Fitting a minibinder to a bacterial SAM-dependent methyltransferase

This site on a SAM-dependent methyltransferase from a Bacillota bacterium presents an exposed strand edge and hydrophobic side chains, bordered by charges of both signs. A partner must pair with the backbone and cover the greasy surface while compensating any polar group it takes out of water. All structures and outcomes here are computed predictions, untested by experiment.

Target sequence: MAPIGYVENSFLHPDEIPGRYKDSLSRIILRPDLEEGLYRLEEEERIIVIGYLHQARGYTLKEERRGRGNEVYGVFACRSPRRPNPVSLSVAELVRVEGSVLTVRGLDLINGTPVLDIKTVMPRENP

Starting binder, 80 residues: GMSLIERALLFLEELLDVFDSDSDKDFVDALDSVKVSFDDDSVYVTIKTNDGYDKDEVEELLEEVASAVRERFKIEVEAA

Modelled complex:
């Protein structure tokens, strides 16, 4: 699955995402040829962002095993549950659409996160 | 079969369908994020909700979704 864009914000590492990320703005920079596919997207209050978390913590060649002191092992030698290709599905407030660039609030993805897809959030209706 | 990513997307779509049909609240309006991670044989789902949502209620709905998609998930629910 090829990315359609990427996240741009001030969060460089997962540990830098503040506990109050709901107030933070981010930009999603989509490929320009996708602009026509964004027709009427600005009518949505919220969107679903599917990201590929390429900087997941377990994606290193070396990893310190917890509970065994300060020993360092290679990632392949630790049967760690960490995986190199995790997926995030995040709901964020859509602030504006400018060409193929989306400004959103409350996105919990770091700068440079590849975006795989954008989905609308269907309105909930009472029966 | 489906890839792990496709399985995660199916889970999310089913979650939205269940809340659309069964909840007095728009769960998506109360939802902060859903993180889907993988290990060898399991899918991990972490859900963050707004303060006004009952943690036990969310877990019950997730069990219904897991049954509907025939997946074994390790589910973690966090309050905002």
């Amino acid at each position: 699955m090829a990315p359609i864009g990427y996240v741009e914000n001030s969060f460089l590492h997962p540990d830098e995402i503040p506990g109050r990320y709901k107030d933070s703005l981010s930009r999603i920079i989509l490929r320009p040829d996708l602009e026509e596919g964004l027709y009427r997207l600005e009518e949505e209050e919220r969107i679903i962002v599917i990201g590929y978390l390429h900087q997941a913590r377990g994606y290193t060649l070396k990893e310190e095993r917890r509970g065994r002191g300060n020993e360092v092992y290679g990632v392949f030698a630790c049967r760690s549950p960490r995986r190199p290709n995790p997926v995030s599905l995040s709901v964020a407030e859509l602030v504006r659409v400018e060409g193929s660039v989306l400004t959103v609030r409350g996105l919990d993805l770091i700068n440079g996160t590849p975006v795989l897809d954008i989905k609308t959030v269907m309105p909930r209706e009472n029966p | 079969g489906m890839s792990l990513i496709e399985r995660a997307l199916l889970f999310l779509e089913e979650l939205l369908d269940v809340f659309d049909s069964d909840s007095d609240k728009d769960f998506v309006d109360a939802l902060d994020s859903v993180k889907v991670s993988f290990d060898d044989d399991s899918v991990y789902v972490t859900i963050k909700t707004n303060d006004g949502y009952d943690k036990d209620e969310v877990e019950e709905l997730l069990e219904e979704v897991a049954s509907a998609v025939r997946e074994r998930f390790k589910i973690e629910v966090e309050a905002a």

Initially, the binder's first strand pairs through V34 and V36 with target L89 and V87. Its first helix lies on the same residues, and its acidic side chains meet target K22, R46, K119 and R124. Each candidate adds binder mutations to the baseline, the best design so far, and is compared with it.

The first candidate, D20N, neutralizes a helix aspartate that forms a salt bridge with target R124. The ranking hardly moves. The binder shifts, N20 rests on target P123, and binder L16 reaches target I48, perhaps offsetting the lost bridge. The baseline stays.

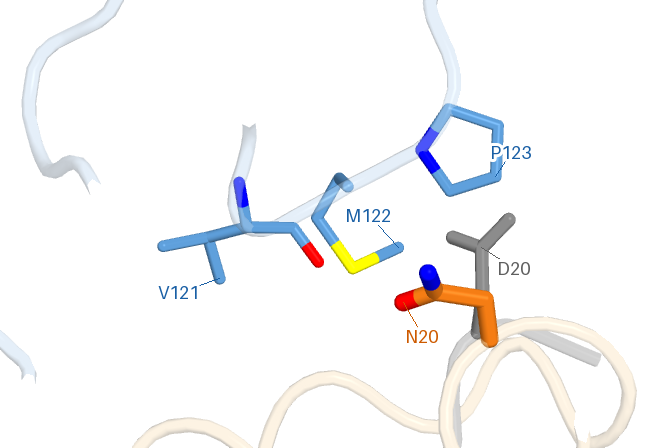
D20N near target V121, M122 and P123, with the old side chain gray, the new one orange and target residues blue. These views use one predicted model apiece and draw its polar contacts as dashes; only those that persist from model to model count as bonds in the text.

D29E lengthens a loop aspartate that packs against target R46 and pairs with its charge. The mutation is predicted to be harmless, but is not kept. E29 only grazes R46, while binder L16 again finds target I48, so this salt bridge seems dispensable here.

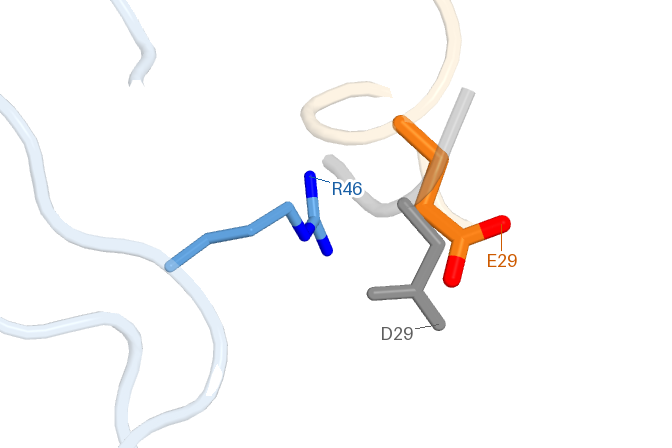
D29E beside target R46.

S33D puts a charge on the first strand, where serine hydrogen-bonds to target D108. This candidate ranks worse and is dropped. No reliable pose emerges, plausibly because two neighboring carboxylates repel.

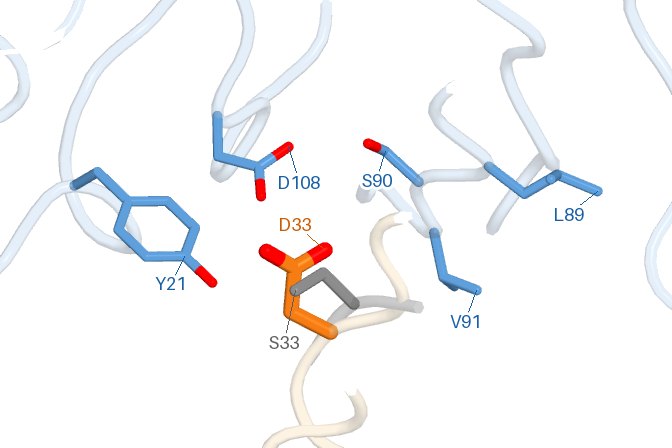
S33D with target Y21, S90 and D108.

D20E/D29Y/V36R alters the partners of target R124 and R46, along with a valine whose backbone pairs with target V87. The modelled interaction gets weaker, and the set is discarded. The binder's placement becomes uncertain. Losing an acid and adding a base could be costly on an arginine-rich surface, but the effects cannot be separated.

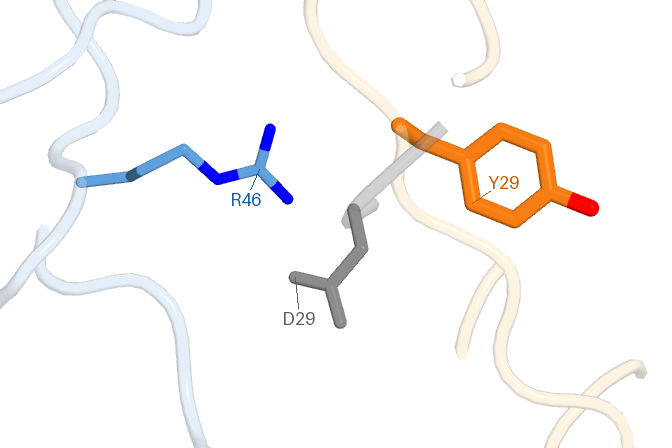
D29Y beside target R46.

L12I changes the branching of a helix residue lying on target L89. It ranks level with the baseline, which stands. In a shifted pose, I12 touches both target I50 and L89, suggesting that either aliphatic shape can cover this patch.

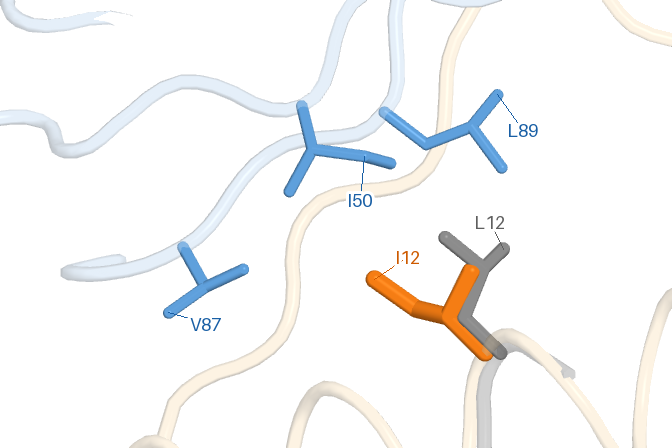
L12I among target I50, V87 and L89.

K35Y replaces a strand lysine that only brushes target V87, S88 and D108. Predicted binding is essentially unchanged, and the lysine stays. The tyrosine packs on target L53, F76 and S88 and hydrogen-bonds to D108. However, the pose shifts and binder D32 comes close to D108, a repulsion that may cancel the gain.

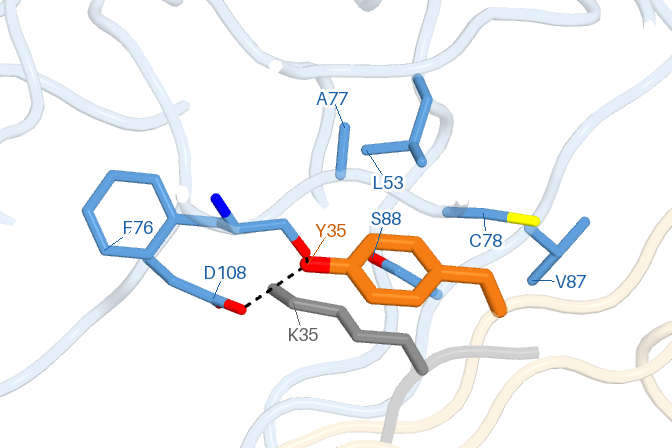
K35Y with target L53, F76, S88 and D108.

A30D/K35L/D40W changes that lysine and two loop residues with no steady hold on the target. The combination is predicted to be harmful and is set aside. It yields no dependable pose, so the contacts cannot identify the cause.

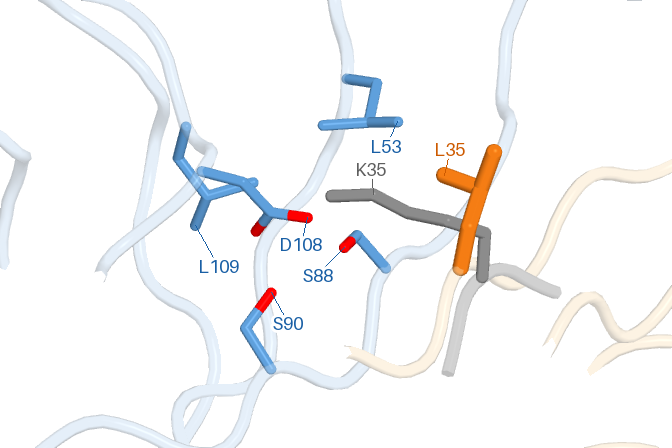
K35L near target L53, S88 and D108.

D29E/K48R/R70F revisits the partner of target R46, replaces a second-strand lysine that skims target Y21, and changes a loop arginine without steady contact. This candidate ranks far better and becomes the baseline. R48 packs on and hydrogen-bonds to Y21 and forms a salt bridge with target D108. E29 bridges to R46, binder L12 and L16 settle on target I50 and I48, and F70 makes no lasting contact. A flat guanidinium suits a site offering both a ring and a carboxylate, making K48R an attractive explanation. Still, although D29E alone is neutral, no candidate isolates K48R or R70F.

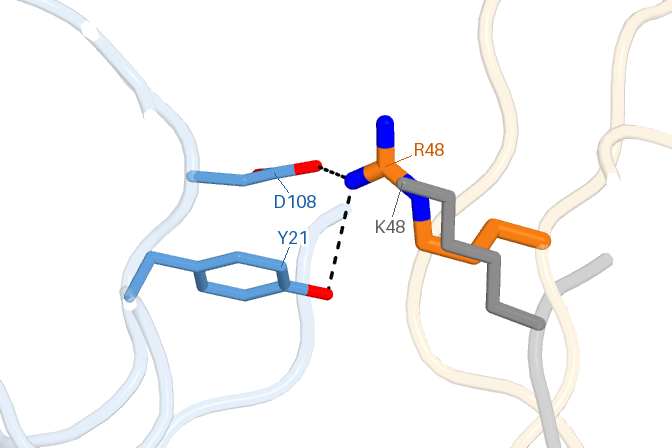
K48R with target Y21 and D108.

V28T swaps a methyl for a hydroxyl on a loop residue resting against target V121. It is predicted to boost binding and is carried forward. T28 hydrogen-bonds to target R46 through both side chain and backbone, and packs on target V91 and V121. Binder D26 also gains a salt bridge to R46, though L12 leaves target I50. Threonine probably suits this boundary because it keeps valine's shape while offering the arginine an oxygen.

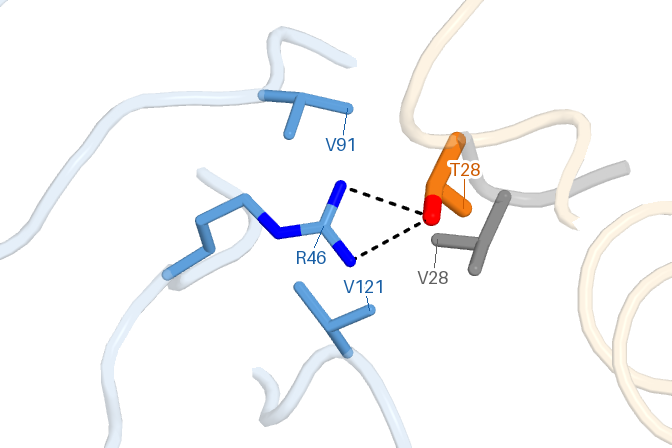
V28T among target R46, V91 and V121.

S33N/R48V/A80N changes the serine touching target S90 and D108, the arginine on target Y21 and D108, and the terminal alanine whose backbone bonds to target G19. The modelled interaction gets much weaker, and the baseline holds. N33 still bonds to D108, but V48 and N80 lose steady contact, and the shifted binder gives up T28's backbone bond to target R46. Binder K35 picks up D108, apparently without compensating. Losing the arginine is a plausible cause, though not a separable one.

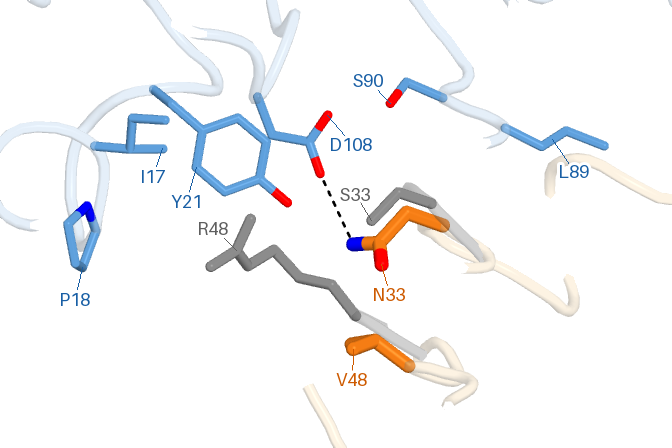
S33N and R48V near target Y21, S90 and D108.

T28V/L31I/D40Y removes the hydroxyl bonded to target R46, reshapes a leucine grazing target V91, and changes a loop aspartate with no stable partner. The result ranks far worse and is rejected. No convincing pose remains. Reversing V28T probably contributes, but earlier designs dock with valine there, so the other mutations may matter too.

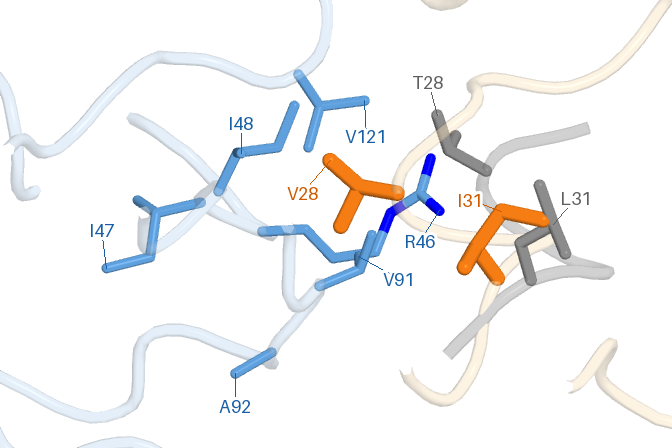
T28V and L31I near target R46, V91 and V121.

L16Q introduces an amide where the helix packs on target I48, L89 and K119. It is predicted to diminish binding sharply, so leucine stays. The complex has no well-defined pose, consistent with the cost of burying a polar group against hydrocarbon.

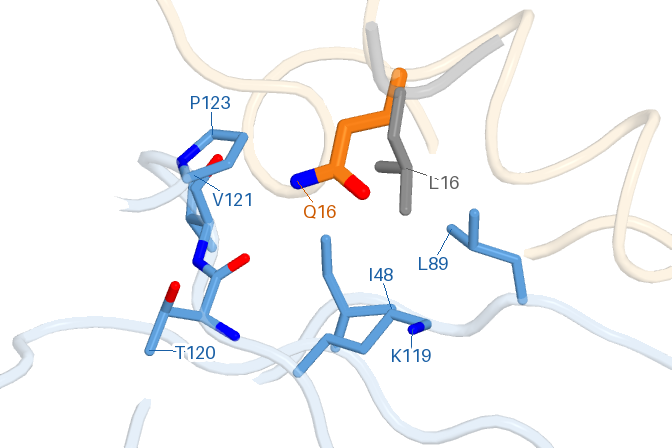
L16Q facing target I48, L89 and K119.

D32I replaces a strand aspartate that packs on and hydrogen-bonds to target Y21, bridges to target K22 and pairs with the backbone of target V91. The change is predicted to be harmless and is not adopted. I32 keeps the backbone bond and packs on Y21 and target D108, while binder K35 leaves target S88. Packing can apparently substitute for the polar contacts.

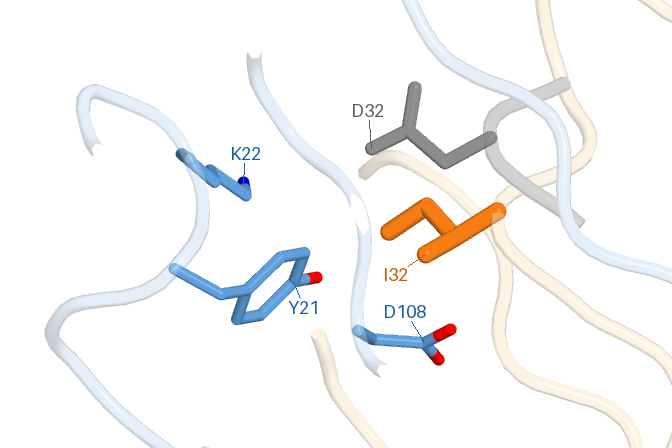
D32I with target Y21, K22 and D108.

A79L enlarges a residue near the binder's end that lightly touches target P18. It ranks worse, and alanine is retained. L79 finds no steady partner, and binder A80 loses its backbone bond to target G19, suggesting that the bulk displaces the tail.

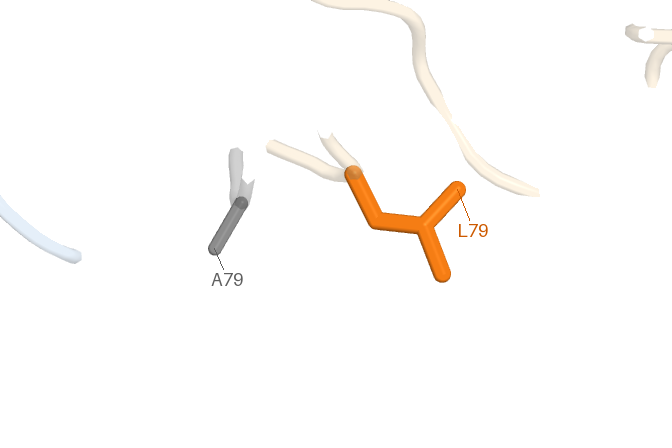
A79L, with no target residue close enough to be drawn.

D39E extends a loop aspartate that scarcely reaches target R82. The modelled interaction is about as strong as before, leaving the baseline in place. E39 packs on target R83 and forms a salt bridge with it, but such a pair may gain little over being solvated separately.

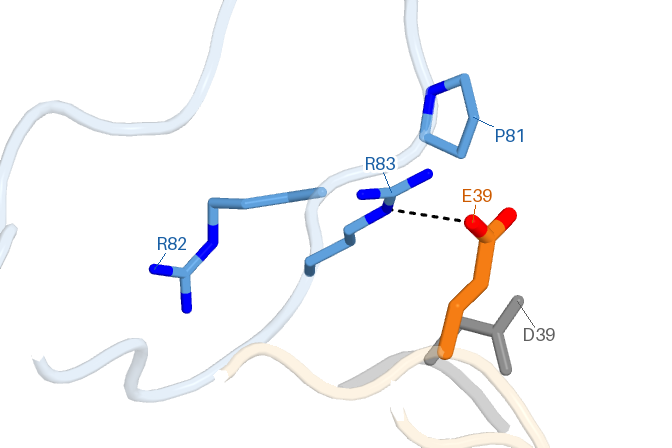
D39E near target R82 and R83.

L16I exchanges the leucine on target I48, L89 and K119 for its isomer. The mutation is predicted to be helpful and joins the baseline. I16 touches the same residues, while binder L12 gains target S88 and binder E59 forms a salt bridge with target R66. Unlike glutamine, isoleucine keeps the patch nonpolar, and its branching may seat the binder better, though the local contacts do not show why.

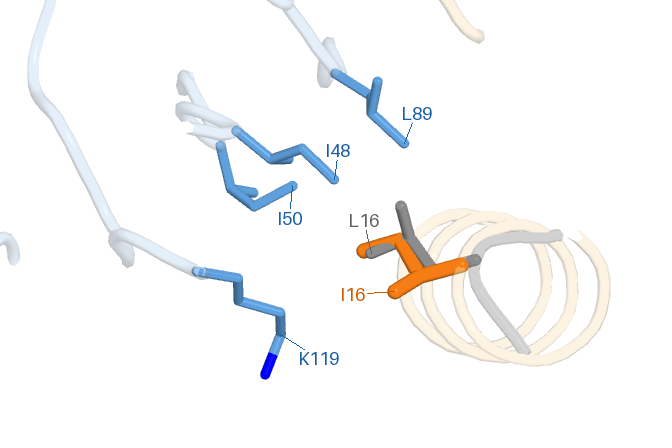
L16I with target I48, L89 and K119.

D20N is tried on this baseline, where the aspartate packs on target M122. It ranks far worse and is not kept. N20 retains that packing and hydrogen-bonds to the M122 backbone, but the binder shifts: its L9 and L12 leave target V87, and L12 also leaves S88. The new bond may pull the helix off its seat. Since the same mutation is neutral in the starting design, its effect seems to depend on the surrounding interface.

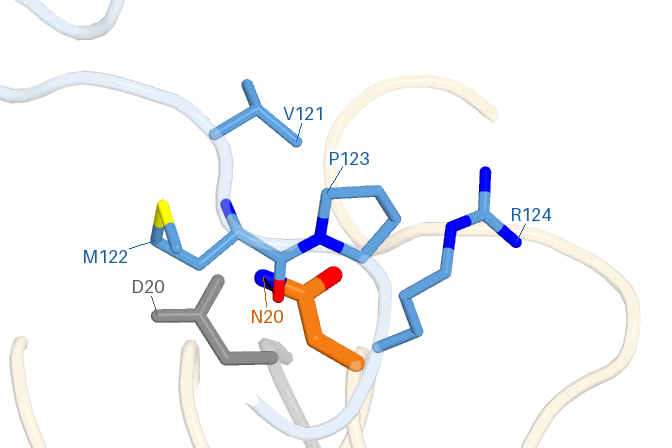
D20N near target M122, P123 and R124.

The best design overall carries L16I/V28T/D29E/K48R/R70F. It ranks far better than the start and has a confidently predicted interface.

Final sequence: GMSLIERALLFLEELIDVFDSDSDKDFTEALDSVKVSFDDDSVYVTIRTNDGYDKDEVEELLEEVASAVFERFKIEVEAA

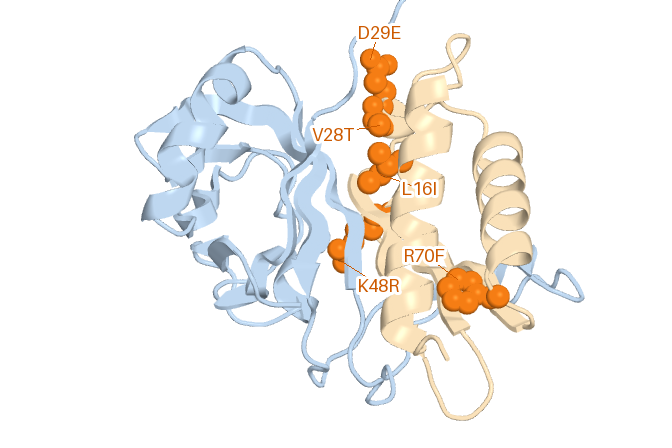
The final complex, with the target pale blue, the binder pale orange and side chains that differ from the start as orange spheres.

The predictions favor a binder whose residues 32, 34 and 36 pair with the backbone of target V91, L89 and V87, and whose helix covers target V87, L89 and I48 with aliphatic side chains at 5, 9, 12 and 16. At 16, isoleucine is preferred. Target R46 is best met by threonine at 28, with acids at 26 and 29. Target Y21 and D108 appear to suit arginine at 48 and a small neutral hydrogen-bonder at 33. In the final model, binder residues 75 and 77 also pair with the backbone of the target's E63–R66 stretch, while binder D56, E59 and E63 meet the charges of target R65 and R66.

The predictions disfavor a polar amide at 16, an acid at 33, bulk at 79 and, in the final setting, asparagine in place of D20. Positions 12, 32, 35 and 39 each tolerate a substitution, but their new contacts bring no predicted gain. What this target appears to reward is a side chain that suits its neighbors and leaves the helix and strands seated.